Interviewer: The target is the bacterial ribonuclease VapC: MYLVDTNVISEARKGRKANPGVNRFFKDTAAAGTPLFISVITVGEIRRGIELMRHRGDLPQMRRLETWLEKLLADFGEQVLEFGREEAQIWGRLCVPHPENAIDKQIAAIALTRDLTLVTRNTSHFSRLGPVIVNPFDPA

The starting minibinder is: LSEIERELEELIKSGKPTKSEAQYLFFMVFGDDDDDDDDEDRERLKELYEELRRVFIEKKRRERQ

Predicted complex (target, then binder):
């Protein structure tokens, strides 16, 4: 089962023009029936991007991304994973001695709590944190 | 475009779409790459996706027994 991070979701939003490895990953997991999850951290990062567009006055793009996010959340439903007390304890451990990339470590904490494979472009951000990592941008 | 439409129609007819299939097709239907498509073609794909979602929801309802 997979936890898909923000950079992979953002790439998938490009649809047919997305990286071929990313599109193949989603098609292969669909064929295999493998559950896919995203975290509330990814939801927050997407909302941050929407609010940046609103702040800059790029309202057409802001509305497009907002409609897309609404449908993404409806489609994923219960497969949008929360960051709760158990994840917070793990996150605190992951931040010592290396506090950098703290938001990525929150995503890693969710992956560890639920025993999920983390799907990301930024493998170096998650190396040695514990989750199994897959980078769909790299060909097999 | 016609391949995505065909996949949607096949899954709707089957009555057994998986969650992962719906997630994949969501990205294909609502992607940012459709600027050159006919507006009617895009609306048809969106209508088919919404029908797929209804089929998926109904499948999950039956499985709750």
């Amino acid at each position: 089962m997979y936890l898909v991070d923000t950079n992979v979701i953002s790439e998938a939003r490009k649809g047919r023009k997305a990286n071929p490895g990313v599109n193949r990953f989603f098609k292969d997991t669909a064929a295999a029936g493998t559950p896919l999850f995203i975290s509330v951290i990814t939801v927050g990062e997407i909302r941050r991007g929407i609010e940046l567009m609103r702040h800059r006055g790029d309202l057409p793009q802001m509305r497009r991304l907002e409609t897309w996010l609404e449908k993404l959340l409806a489609d994923f439903g219960e497969q949008v994973l929360e960051f709760g007390r158990e994840e917070a304890q793990i996150w605190g451990r992951l931040c010592v001695p290396h506090p950098e990339n703290a938001i990525d470590k929150q995503i890693a904490a969710i992956a560890l709590t639920r025993d999920l494979t983390l799907v990301t472009r930024n493998t170096s951000h998650f190396s040695r944190l514990g989750p199994v990592i897959v980078n769909p941008f790299d060909p097999a | 475009l016609s391949e995505i439409e065909r996949e949607l129609e096949e899954l709707i007819k089957s009555g057994k779409p998986t969650k992962s299939e719906a997630q994949y097709l969501f990205f294909m239907v609502f992607g940012d790459d459709d600027d050159d498509d006919d507006d009617e073609d895009r609306e048809r794909l969106k209508e088919l996706y919404e029908e797929l979602r209804r089929v998926f929801i109904e499948k999950k309802r039956r499985e709750r027994q």

All structures and binding outcomes here are computed predictions, so experiments might show something different.

What does E3W+M28S do to the binder?

Designer: It gives a poorer predicted binder, so the starting design stays. Glu3, in the binder's first helix, forms a salt bridge with target Lys27, and Met28, in its second, rests against target Gly15. The new design cannot be placed reliably, and neither replacement can be blamed alone.

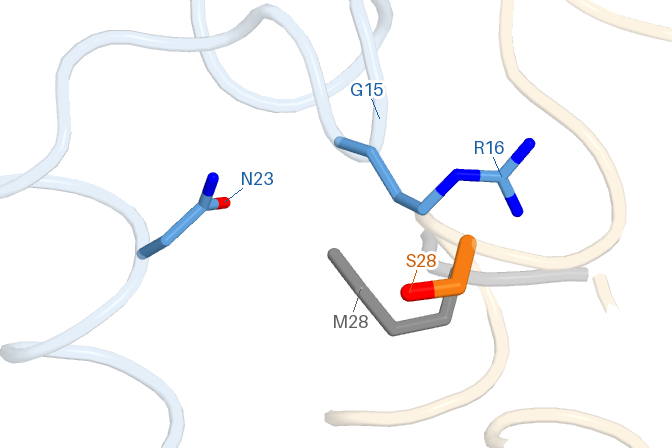
M28S is shown near target Gly15, Arg16 and Asn23, with the old side chain gray, the new one orange and target residues blue. Each close-up shows one of several predicted models, with close polar atoms joined by dashes; the text goes by what most predictions agree on, which may be fewer bonds.

Interviewer: What about D33G?

Designer: Predicted binding is about the same, and it is not kept. The binder's loop residue Asp33 makes a salt bridge with target Arg16 and a hydrogen bond to its backbone. Glycine only grazes target Lys14, which suggests those polar links are dispensable.

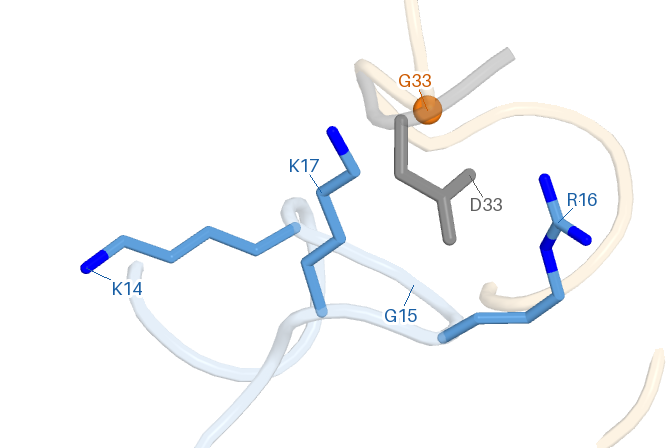
D33G beside target Lys14, Arg16 and Lys17.

Interviewer: How does Q23L fare?

Designer: It is a far better predicted binder and becomes the best design so far. Both side chains reach from the second helix to target Phe76, but leucine probably suits that ring better, having no polar amide to bury. Binder Ala22 and Phe26 now meet the ring too, while binder Lys19 leaves it and pairs with target Glu78.

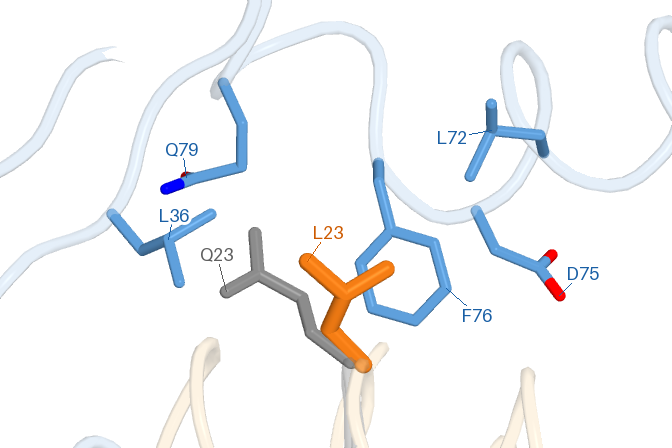
Q23L among target Leu36, Leu72 and Phe76.

Interviewer: With Leu23 in place, what does F27Y do?

Designer: It is expected to hurt greatly. Phe27, in the binder's second helix, nestles against target Ala12, Phe26 and Trp68. The tyrosine version has no dependable pose, but its added hydroxyl may be unwelcome in that nonpolar patch.

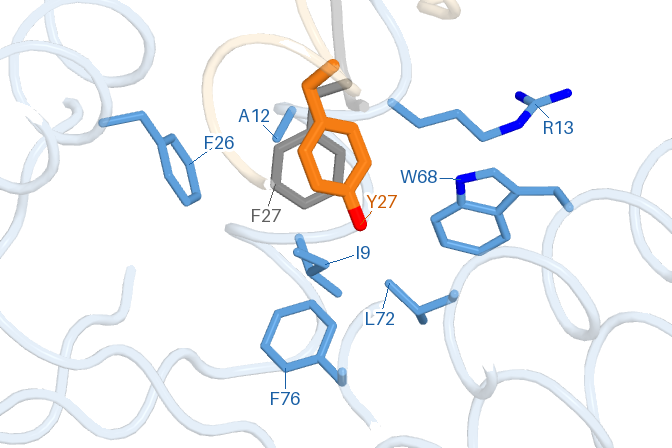
F27Y with target Ala12, Phe26 and Trp68.

Interviewer: And E21Q?

Designer: The prediction hardly moves, so Glu21 stays. Either side chain lies against target Ala30 from the second helix, so the charge seems unnecessary. The salt bridge from binder Glu50 to target Lys71 disappears without evident cost.

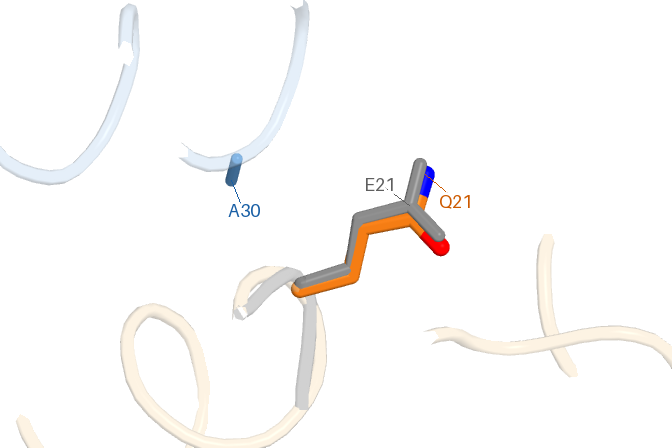
E21Q next to target Ala30.

Interviewer: What happens with Y24W?

Designer: It is expected neither to help nor to hurt, and is set aside. Tyr24 on the binder's second helix touches target Phe26 and Lys27, and tryptophan also reaches Ala30. Meanwhile, binder Tyr49 loses its contacts with target Lys71 and Asp75, and binder Glu50 loses its salt bridge.

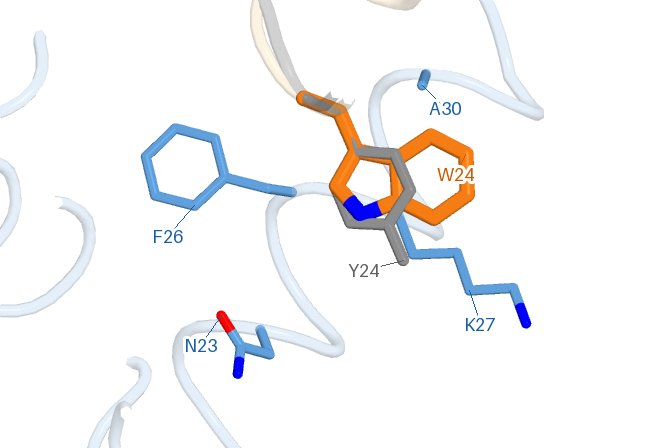
Y24W alongside target Phe26, Lys27 and Ala30.

Interviewer: What does E21W give?

Designer: A much poorer predicted binder, with no trustworthy placement on the target. Since glutamine is tolerated here, the likely trouble is tryptophan's bulk beside target Ala30 rather than the lost charge.

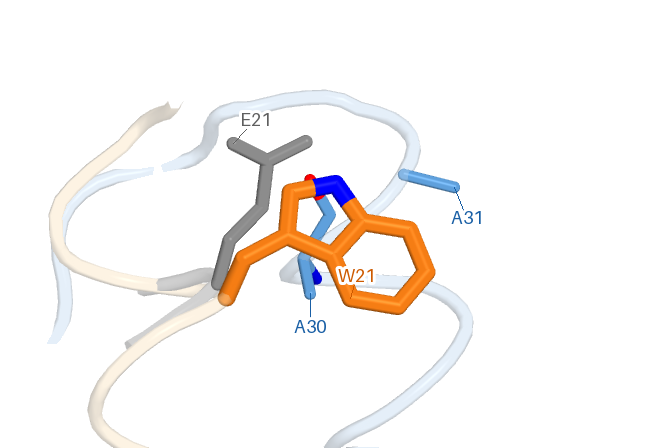
E21W near target Ala30 and Ala31.

Interviewer: How about F27Y+E50K?

Designer: The pair is expected to hurt badly. It alters the ring facing target Ala12, Phe26 and Trp68, and reverses a third-helix charge that pairs with target Lys71. The new contacts are uncertain, and because F27Y alone is already so costly, the effect of E50K is unknown.

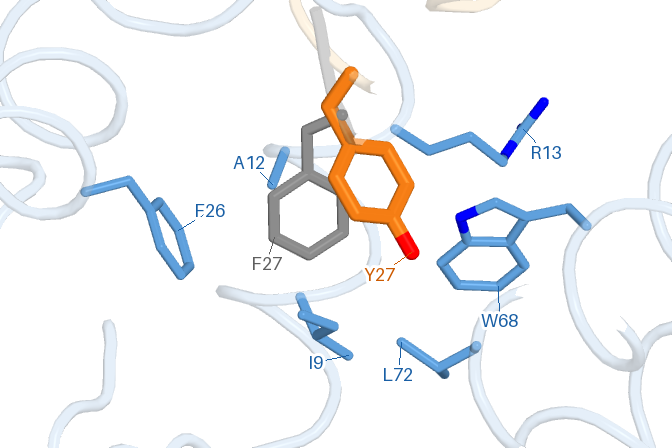
F27Y amid target Ala12, Phe26, Trp68 and Leu72.

Interviewer: What comes of S20I?

Designer: Predicted binding is essentially level, and serine stays. Ser20, in the binder's second helix, touches target Ala30 and hydrogen-bonds to the backbone of Thr34. Isoleucine instead leans on target Thr29, Ala30 and Leu36, perhaps an even trade of a hydrogen bond for nonpolar contact.

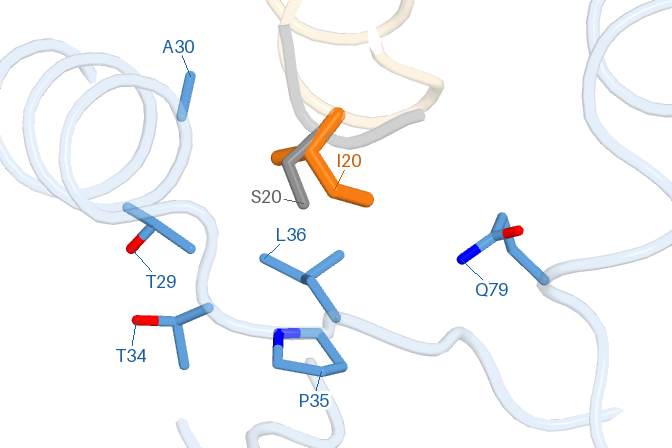
S20I with target Thr29, Ala30, Thr34 and Leu36.

Interviewer: And F27H?

Designer: That design is a far poorer predicted binder, and its position on the target is unresolved. Histidine is aromatic but smaller and more polar than phenylalanine, so it probably matches target Ala12, Phe26 and Trp68 less well.

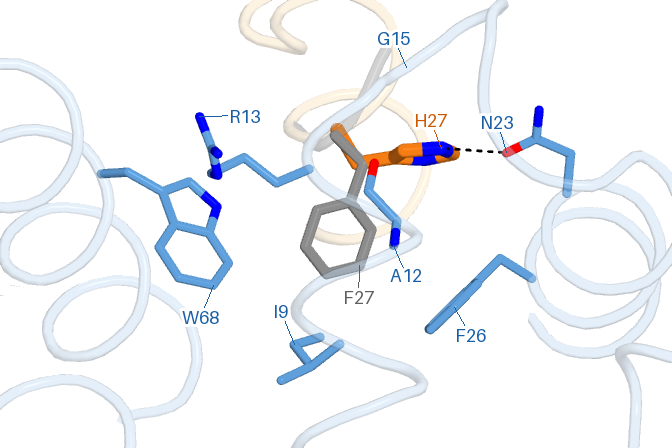
F27H near target Ala12, Phe26 and Trp68.

Interviewer: What does R53K do?

Designer: It is expected to help, making this the best design so far. Both side chains, on the third helix, form a salt bridge with target Asp75 while sitting near the like charge of Lys71, so the local contacts do not explain the gain. Elsewhere, binder Lys19 returns from target Glu78 to Phe76 and the backbone of Asp75.

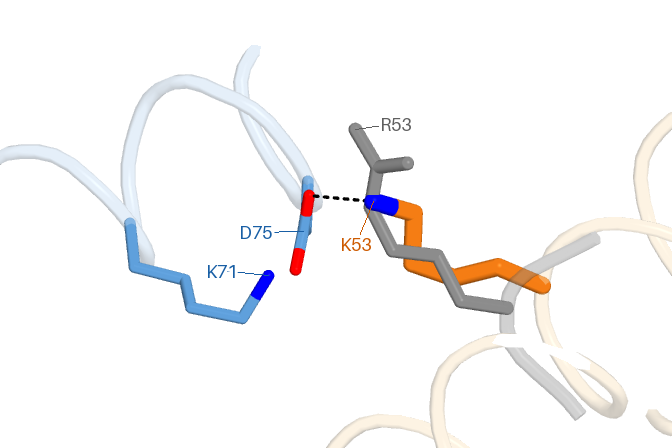
R53K beside target Lys71 and Asp75.

Interviewer: From there, what about F26Y+K53R?

Designer: The result is a poorer predicted binder. Phe26, on the binder's second helix, contacts target Trp68, Lys71, Leu72 and Phe76. Tyrosine keeps these and adds a hydrogen bond to the Trp68 backbone. However, K53R undoes the previous gain, so the tyrosine may not be at fault.

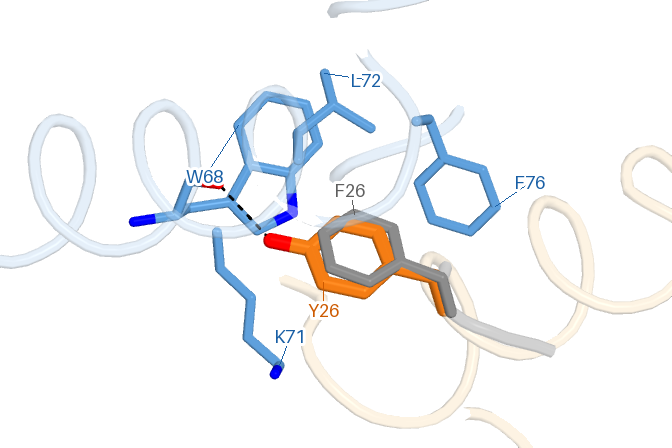
F26Y among target Trp68, Lys71, Leu72 and Phe76.

Interviewer: How does S20Y+D34Y turn out?

Designer: It is expected to hurt. Binder Tyr20 lies against target Ala30, Pro35 and Leu36 but lacks serine's hydrogen bond. In the binder's loop, position 34 gives up target Lys17 and only brushes Arg64, while binder Asp32 loses its salt bridge to that arginine. Either replacement could be responsible.

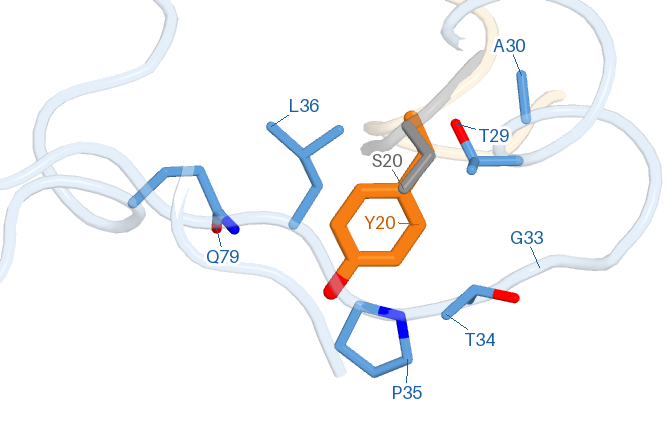
S20Y with target Ala30, Thr34, Pro35 and Leu36.

Interviewer: What about L23Q?

Designer: Restoring glutamine makes a far poorer predicted binder. It still touches target Phe76 and even hydrogen-bonds to the backbone of Leu36, but binder Ala22 and Phe26 lose contact with Phe76. This supports the idea that leucine holds a nonpolar cluster together around that ring.

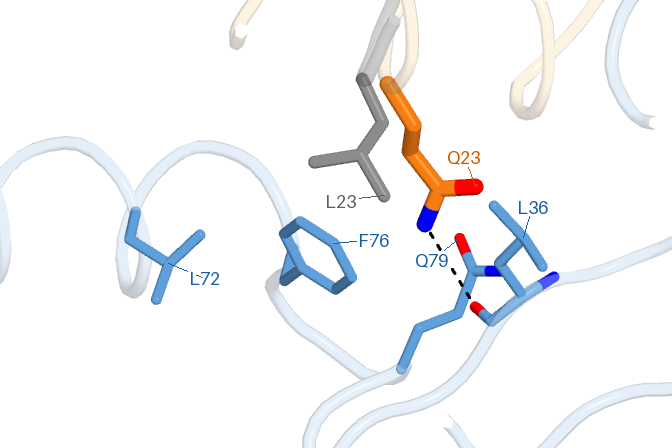
L23Q near target Leu36, Leu72 and Phe76.

Interviewer: What does D33G do now that the binder carries Leu23 and Lys53?

Designer: It leaves predicted binding much as it is, and is not adopted. Aspartate's salt bridge to target Arg16 goes, and the glycine backbone hydrogen-bonds to target Lys17, which the aspartate rests against.

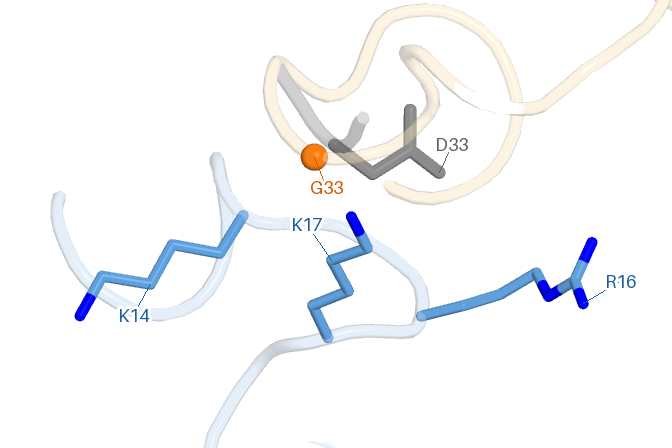
D33G alongside target Lys14, Arg16 and Lys17.

Interviewer: And A22L+K60I?

Designer: This is a better predicted binder, and it takes over as the best design so far. Leu22, on the binder's second helix, offers target Phe76 a larger nonpolar side chain than alanine, and the backbone of binder Phe30 gains a hydrogen bond to target Trp68. Position 60, on the third helix, has no lasting target contact before or after. Leu22 is a plausible cause, but the two replacements are never separated.

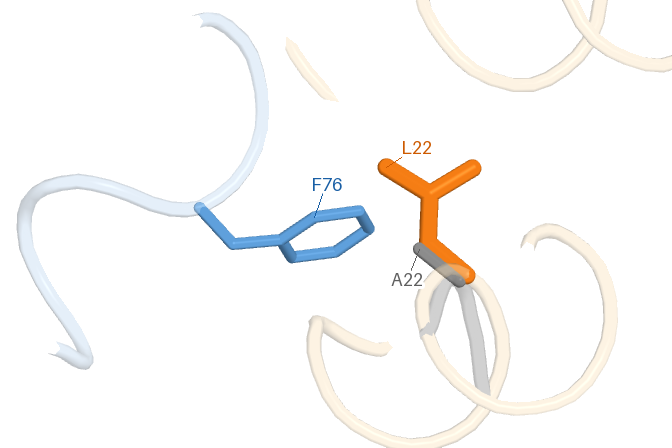
A22L next to target Phe76.

Interviewer: On that design, what does D33G+K59H change?

Designer: Very little in predicted binding, so neither is carried forward. Loop position 33 and third-helix position 59 make no persistent contact with the target, with either the old residues or the new.

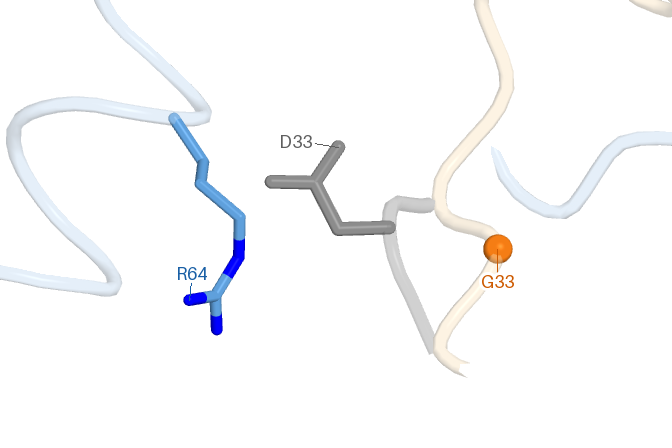
D33G shown with target Arg64.

Interviewer: How does F26I+M28Q fare?

Designer: Together they are expected to hurt a great deal. Binder Ile26 keeps target Lys71, Leu72 and Phe76 but no longer reaches Trp68, and binder Phe30 loses its hydrogen bond to that residue. Binder Gln28 retains methionine's contact with target Gly15 but not Arg16. Uncovering Trp68 may matter, though the polar glutamine could share the blame.

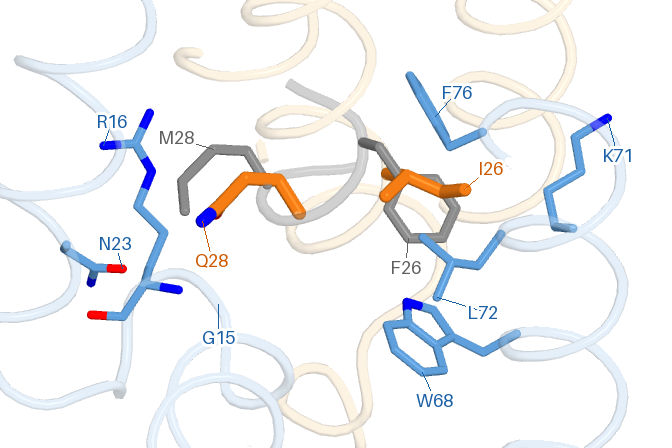
F26I+M28Q with target Gly15, Arg16, Trp68, Lys71, Leu72 and Phe76.

Interviewer: What about F27Q+D35Y?

Designer: It is a poorer predicted binder. Binder Gln27 still meets target Ala12 and Phe26 but loses Trp68, and the hydrogen bond from binder Phe30 goes too. In the loop, Tyr35 settles against target Arg16 and Lys17, where aspartate has no stable contact. That might cushion the loss of phenylalanine, but the two effects cannot be told apart.

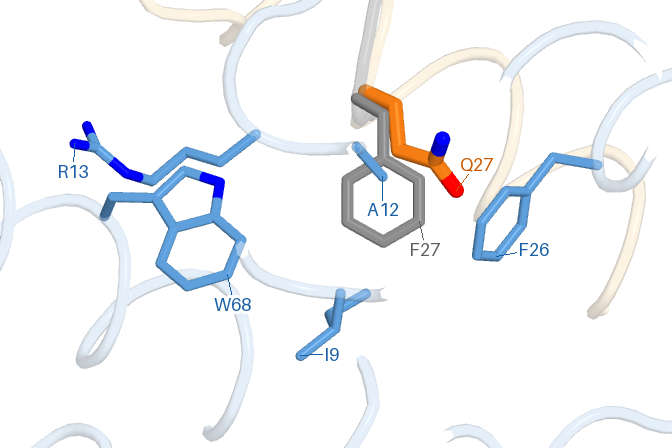
F27Q beside target Ala12, Phe26 and Trp68.

Interviewer: Which design is best overall?

Designer: The one carrying A22L+Q23L+R53K+K60I, a far better predicted binder than the start, with a confidently modelled interface: LSEIERELEELIKSGKPTKSELLYLFFMVFGDDDDDDDDEDRERLKELYEELKRVFIEKIRRERQ

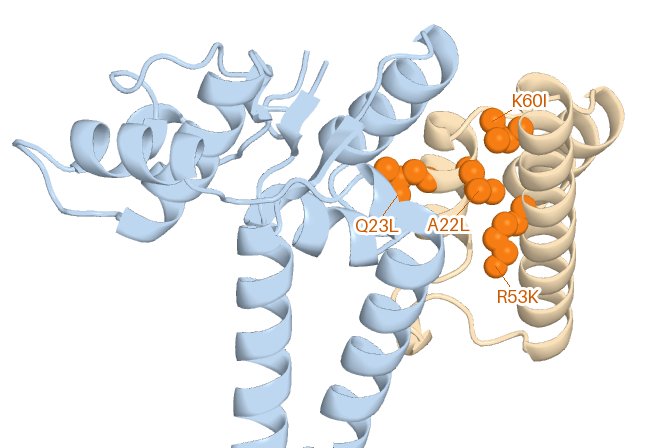
The whole final complex, with the target pale blue, the binder pale orange and the side chains that differ from the start as orange spheres.

Interviewer: So what does this target want from a binder?

Designer: The predictions favor a nonpolar face on the binder's second helix. Leucine at 23, against target Phe76, has the clearest support, and leucine at 22 may add to it. Phenylalanine is preferred at 27, against target Ala12, Phe26 and Trp68. Binder Phe26 and Met28 also look worth keeping, although that evidence comes from paired replacements. On the third helix, lysine is favored over arginine at 53, beside target Asp75.

They disfavor glutamine at binder position 23, more polar side chains at 27 and tryptophan at 21, while tolerating Ile20, Gln21, Trp24 and Gly33. Several salt bridges come and go with little predicted effect, and an added hydrogen bond does not appear to make up for thinner nonpolar contact around target Phe76.